# Nanobody variants against a bacterial nuclear transport factor 2 family protein

Target sequence: MDYKQRLQDCLNRVICDPDFTPAELDHWFCPDYVQLVDDQRLDRAAFEQHLLVLRQSLARCEIHFVSLLAEGNRVHSQHRVRAWRHDGAQIECKVSALFTFQGERLSHTDELTCLLAGEPADRDLGSRLTAPPAPARSD

Starting nanobody: QWQLVESGGGLVQAGGSLRLSCTASGFTFSDYNMGWYRQTAGNEREWVALITSGGITIYADSVKGRFTISRDNAKNTVYLQMNSLKPEDTAVYYCTAVPASGRYRRDAYWGQGTPVTVSS

The site centres on the target's helix from Ala45 to Gln56 and the preceding strand and loop, Gln40 to Asp43. In the starting design, the nanobody's CDR2 and framework rest against the helix, while CDR3 reaches along the strand. Both chains are numbered sequentially, without an antibody numbering scheme, and all mutations are in the binder. Nothing here has been tested in the laboratory: structures and binding effects alike are computed.

## Isoleucine 58 to glutamine, alanine 108 to tyrosine

Predicted binding is sharply reduced from the start. Binder Ile58 normally lies against target Leu52, Val53 and Gln56, and the Ala108 backbone hydrogen-bonds to target Asp43. Glutamine may be too polar for the first patch, or tyrosine too bulky for the second, but the candidate cannot be placed reliably.

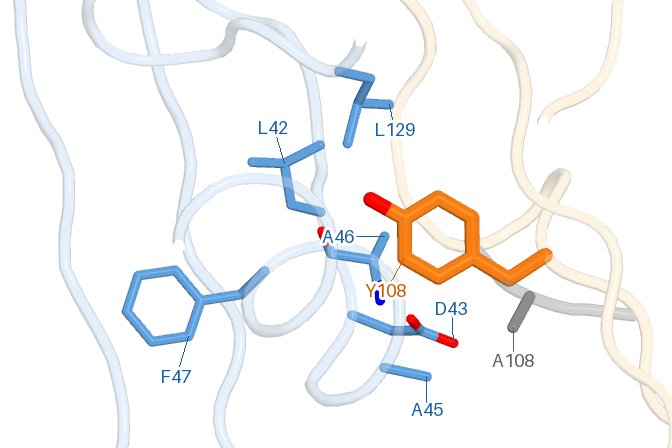
Alanine 108 (gray) to tyrosine (orange), overlaid on the earlier pose, with target residues including Asp43, Ala45 and Ala46 in blue. Throughout, dashed lines are the polar contacts of just the one model drawn; the text follows the consensus of the predictions, so the two can differ.

## Isoleucine 58 to methionine, aspartate 107 to phenylalanine

This candidate underperforms the start in silico. Phenylalanine cannot keep the salt bridge from binder Asp107 to target Arg41, and methionine brings a more flexible chain to the helix. With the pose uncertain, either could be responsible.

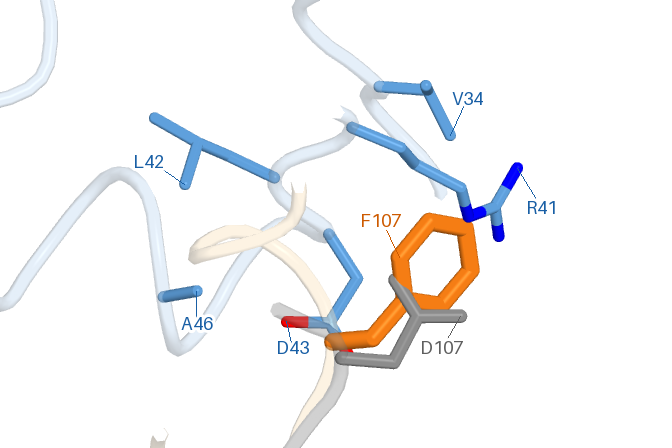
Aspartate 107 to phenylalanine, overlaid on the earlier pose near target Arg41 and Asp43.

## Valine 98 to proline, arginine 103 to tyrosine

The result is a large predicted loss. Binder Val98 sits against target Ala46 and Gln49, whereas Arg103 only grazes target Gln40. Proline may distort the base of CDR3, though no dependable structure shows this.

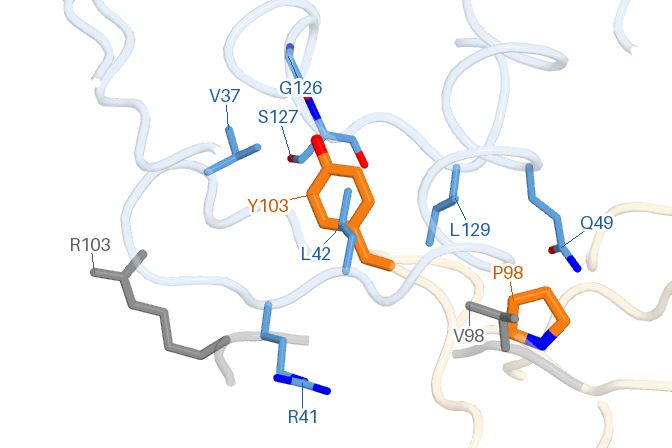
Valine 98 to proline and arginine 103 to tyrosine, overlaid on the earlier pose near target Arg41, Gln49 and Leu129.

## Proline 99 to asparagine, arginine 106 to lysine

Predicted binding is improved, making this the best design so far. The contacts do not explain why. Binder Arg106 hydrogen-bonds to target Gln40 and the backbones of Arg41 and Ser127, and lies against Leu42 and Leu129; lysine merely brushes target Arg41 and Ala46. Binder Pro99 skims target Leu129, and asparagine finds no lasting partner. Removing proline might let the loop relax.

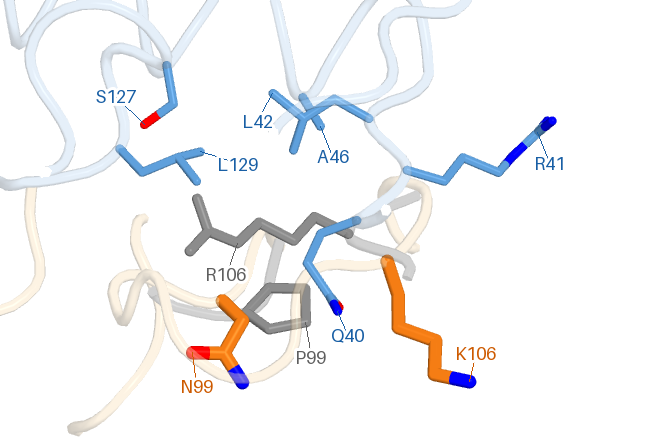
Proline 99 to asparagine and arginine 106 to lysine, with target Gln40, Arg41, Ser127 and Leu129.

## Arginine 103 to glycine, lysine 106 to glycine

Against that new best, the pair is predicted to destabilize the complex severely. Binder Arg103 and Lys106 make only glancing contact, at target Gln40, Arg41 and Ala46, so lost interactions explain little. The added glycines may leave CDR3 too mobile; no reliable pose emerges.

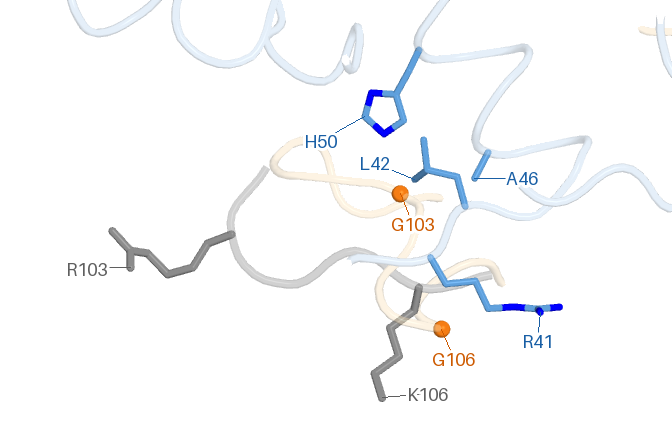
Arginine 103 and lysine 106 to glycine, overlaid on the earlier pose near target Arg41 and Ala46.

## Leucine 50 to isoleucine, glycine 54 to arginine

This is expected to be a much weaker binder. Binder Leu50 rests on target Gln49, and Gly54 just reaches target Ala134. Branching nearer the backbone could spoil the first contact, or arginine could strain the CDR2 turn, but the candidate's placement is unresolved.

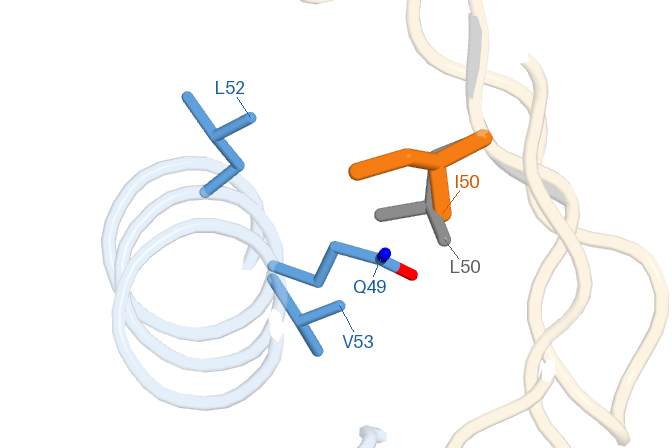
Leucine 50 to isoleucine, overlaid on the earlier pose near target Gln49, Leu52 and Val53.

## Leucine 50 to valine, alanine 108 to phenylalanine

Predicted binding is reduced. The nanobody docks differently: its residue 50 leaves target Gln49 for His86, Asp87 and Gly88, and its residue 108 leaves target Asp43 for Asp87, Pro135 and Ser138. The move suggests that the original site accommodates this pair poorly.

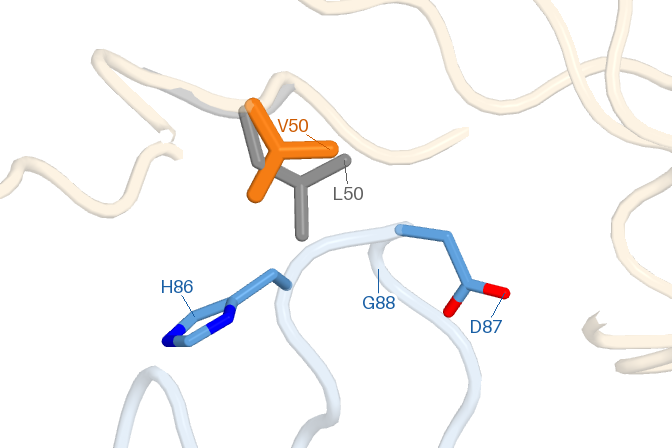
Leucine 50 to valine, with the earlier binder overlaid on the new pose beside target His86, Asp87 and Gly88.

## Valine 98 to serine, lysine 106 to glycine

These mutations bring a predicted gain, and both are carried forward. Binder Ser98 replaces valine's packing with a hydrogen bond to target Gln49, and Gly106 pairs backbone to backbone with target Arg41, which lysine hardly reaches. Elsewhere, the binder gains hydrogen bonds from the Asn99 backbone to target His50 and from Asp107 to the target's Asp43 backbone, while Ala108 settles against target Ala45.

Glycine may help the loop seat along the strand. It also appears in the earlier loss, which suggests that the trouble there lies with binder Gly103 or the combination.

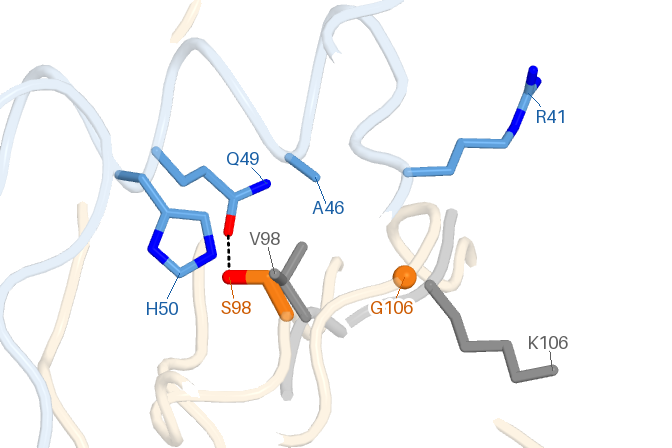
Valine 98 to serine and lysine 106 to glycine, with target Arg41, Ala46, Gln49 and His50.

## Arginine 105 to serine, aspartate 107 to histidine

In silico, this candidate underperforms the best design so far. Binder Arg105 lies along target Gln40 and Leu42 and forms a salt bridge with target Asp124, while binder Asp107 pairs with target Arg41. Serine and histidine retain only faint contacts, so lost charge pairing and packing are plausible causes.

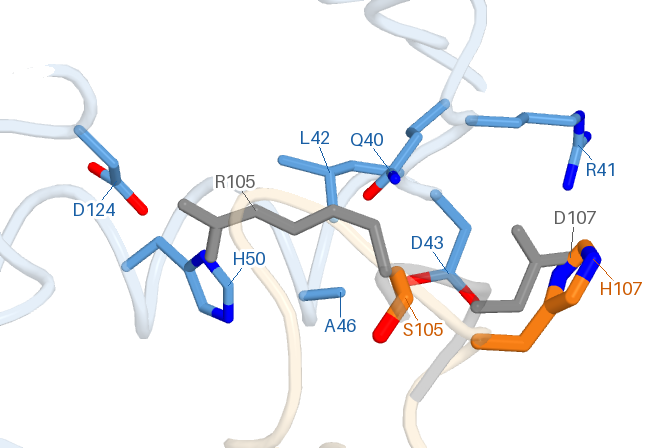
Arginine 105 to serine and aspartate 107 to histidine, with target Arg41, Leu42, Asp43 and Asp124.

## Isoleucine 58 to tyrosine, serine 98 to asparagine

A steep predicted loss follows. Binder Ile58 touches target Gln56, and Ser98 bonds to target Gln49. Both replacements are larger and may crowd the helix, although their own contacts cannot be assigned with confidence.

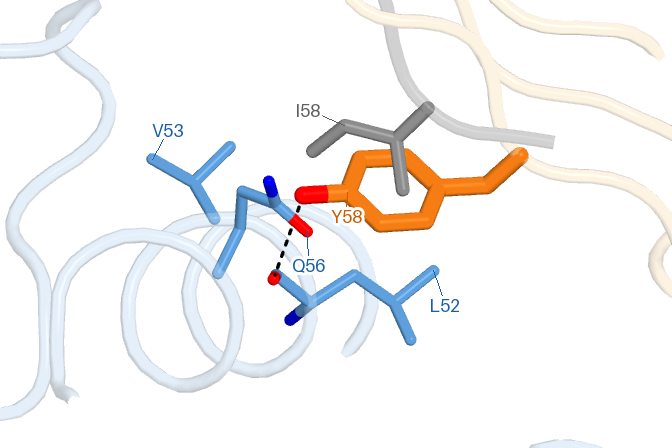
Isoleucine 58 to tyrosine, with target Leu52, Val53 and Gln56.

## Arginine 105 to histidine, alanine 108 to isoleucine

Predicted binding is greatly reduced. Binder His105 gives up arginine's packing and salt bridge, only skimming target Arg41. Binder Ile108 still meets target Ala45 and Ala46 but loses the backbone hydrogen bond to Asp43. The pose shifts, and the binder also loses Asn99's bond to target His50 and Asp107's packing against target Arg41, suggesting that CDR3 is unseated.

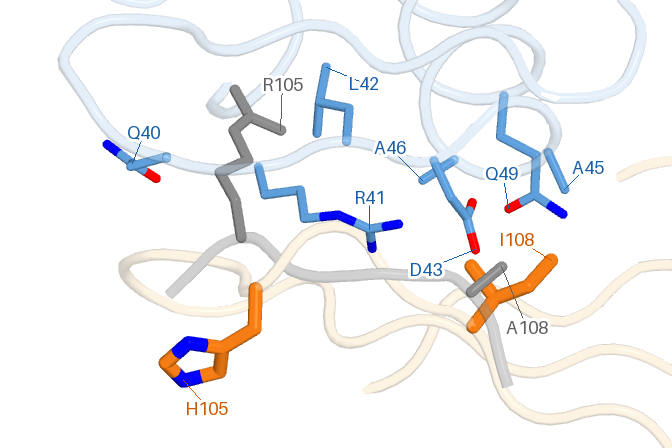
Arginine 105 to histidine and alanine 108 to isoleucine, with target Arg41, Asp43, Ala45 and Ala46.

## Isoleucine 56 to glutamate, serine 98 to valine

This pair is predicted to stabilize the complex and becomes the best design so far. Restored binder Val98 trades serine's hydrogen bond for packing against target Ala46 and His50. Binder Tyr37 gains packing against target Ala45 and Glu48, though Ala108 loses its own against target Ala45 and Ala46. Binder residue 56 only brushes target Gln56 in either form. Valine's nonpolar fit is therefore the more visible explanation, but neither mutation is tested alone.

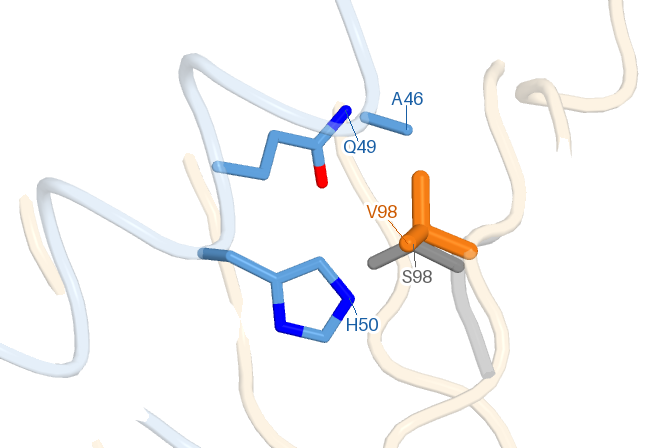
Serine 98 to valine, with target Ala46, Gln49 and His50.

## Arginine 103 to tryptophan, aspartate 107 to tyrosine

A far weaker binder is expected. Unlike the peripheral arginine, binder Trp103 lies against target Arg123 and Pro132 and bonds through its backbone to Gln40. Binder Tyr107 stays against target Arg41 and Asp43, but a hydrogen bond replaces the salt bridge, and the bond to the Asp43 backbone disappears. The added aromatic contact apparently cannot compensate.

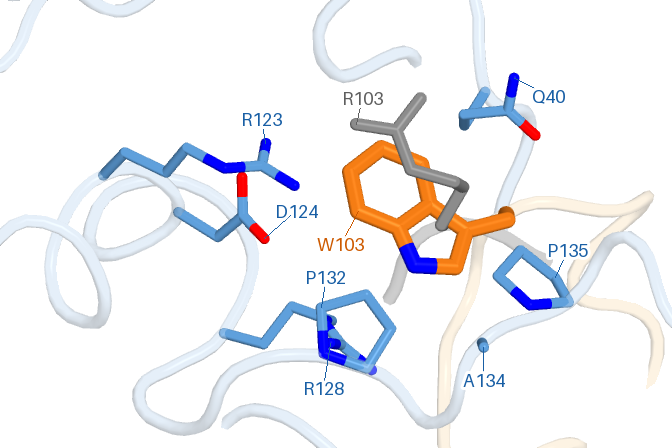
Arginine 103 to tryptophan, with target Gln40, Arg123 and Pro132.

## Threonine 52 to glutamine, aspartate 107 to serine

The candidate underperforms badly in silico. Binder Thr52 rests on target Val53, and Asp107 engages target Arg41 and Asp43; neither replacement holds a consistent contact. The nanobody shifts, and its Tyr37 loses packing against target Ala45 and Glu48, perhaps because both ends of the site have loosened.

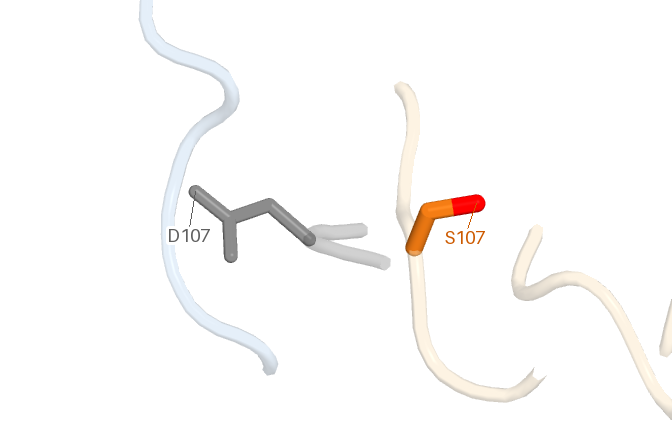
Aspartate 107 to serine, with the earlier binder overlaid on the new pose and no target residue close enough to draw.

## Threonine 96 to glutamine, aspartate 107 to arginine

The predicted loss is large. Glutamine may be too long to reproduce binder Thr96's hydrogen bond to target Gln49, and arginine would put a positive charge beside target Arg41. Without a trustworthy pose, both explanations remain inferences.

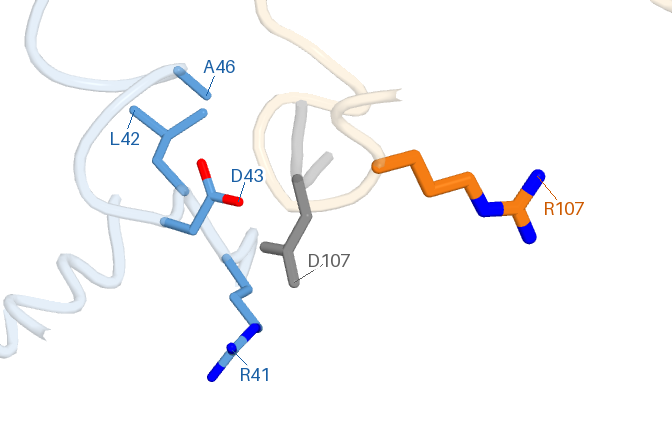
Aspartate 107 to arginine, overlaid on the earlier pose near target Arg41 and Asp43.

## Glutamate 56 to leucine, glycine 102 to serine

Predicted binding is essentially unchanged, and neither mutation is kept. Where the old residues scarcely reach the target, binder Leu56 rests against target Gln56, and Ser102 hydrogen-bonds to target Asp124 and touches Pro133. Binder Ile58 loses contact with target Val53, which may offset these additions.

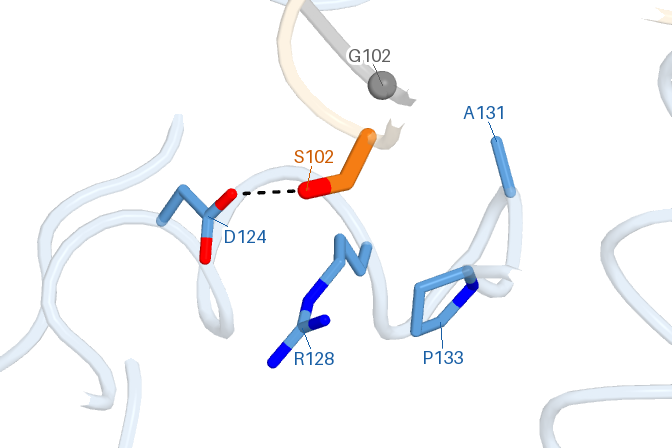
Glycine 102 to serine, with target Asp124, Arg128, Ala131 and Pro133.

## Isoleucine 56 to glutamate, proline 99 to asparagine and arginine 106 to glycine together

The best design overall: QWQLVESGGGLVQAGGSLRLSCTASGFTFSDYNMGWYRQTAGNEREWVALITSGGETIYADSVKGRFTISRDNAKNTVYLQMNSLKPEDTAVYYCTAVNASGRYRGDAYWGQGTPVTVSS

With these three differences from the start, it is expected to be a much stronger binder, and its interface is modelled with confidence.

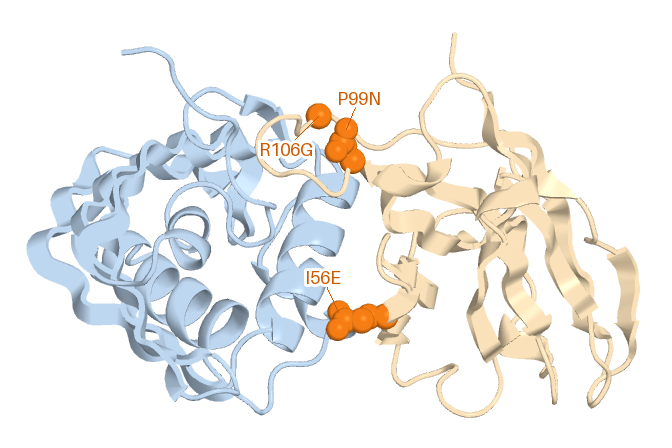
The final complex, with the target pale blue, the binder pale orange and side chains that differ from the start as orange spheres.

## What this target wants from a binder

The predictions most consistently favor aspartate at binder position 107, where it pairs with target Arg41 and bonds to the Asp43 backbone despite that residue's like charge. Every candidate replacing it, whether with an aromatic, small polar or basic residue, fares worse, although each also carries a second mutation.

Along the target helix, they favor moderately sized nonpolar side chains: binder Val98 against Ala46 and His50, Leu50 against Gln49, and Ile58 against Leu52, Val53 and Gln56. Serine is also workable at 98. Compact binder Thr52 and Thr96 meet target Val53 and Gln49. The framework contributes aromatic packing through Tyr37, Trp47 and Trp110, and a salt bridge from Glu44 to the target's Arg105.

In the binder's CDR3, the preferred combination has asparagine at 99, arginine at 103 and 105, glycine at 106 and a small alanine at 108. The predictions argue against losing the charge at 107, adding bulk at 108, shortening Arg105, placing proline at 98 or putting glycine at both 103 and 106. Extra contacts at the rim, from binder positions 56, 102 and 103, bring no predicted gain in the combinations tried.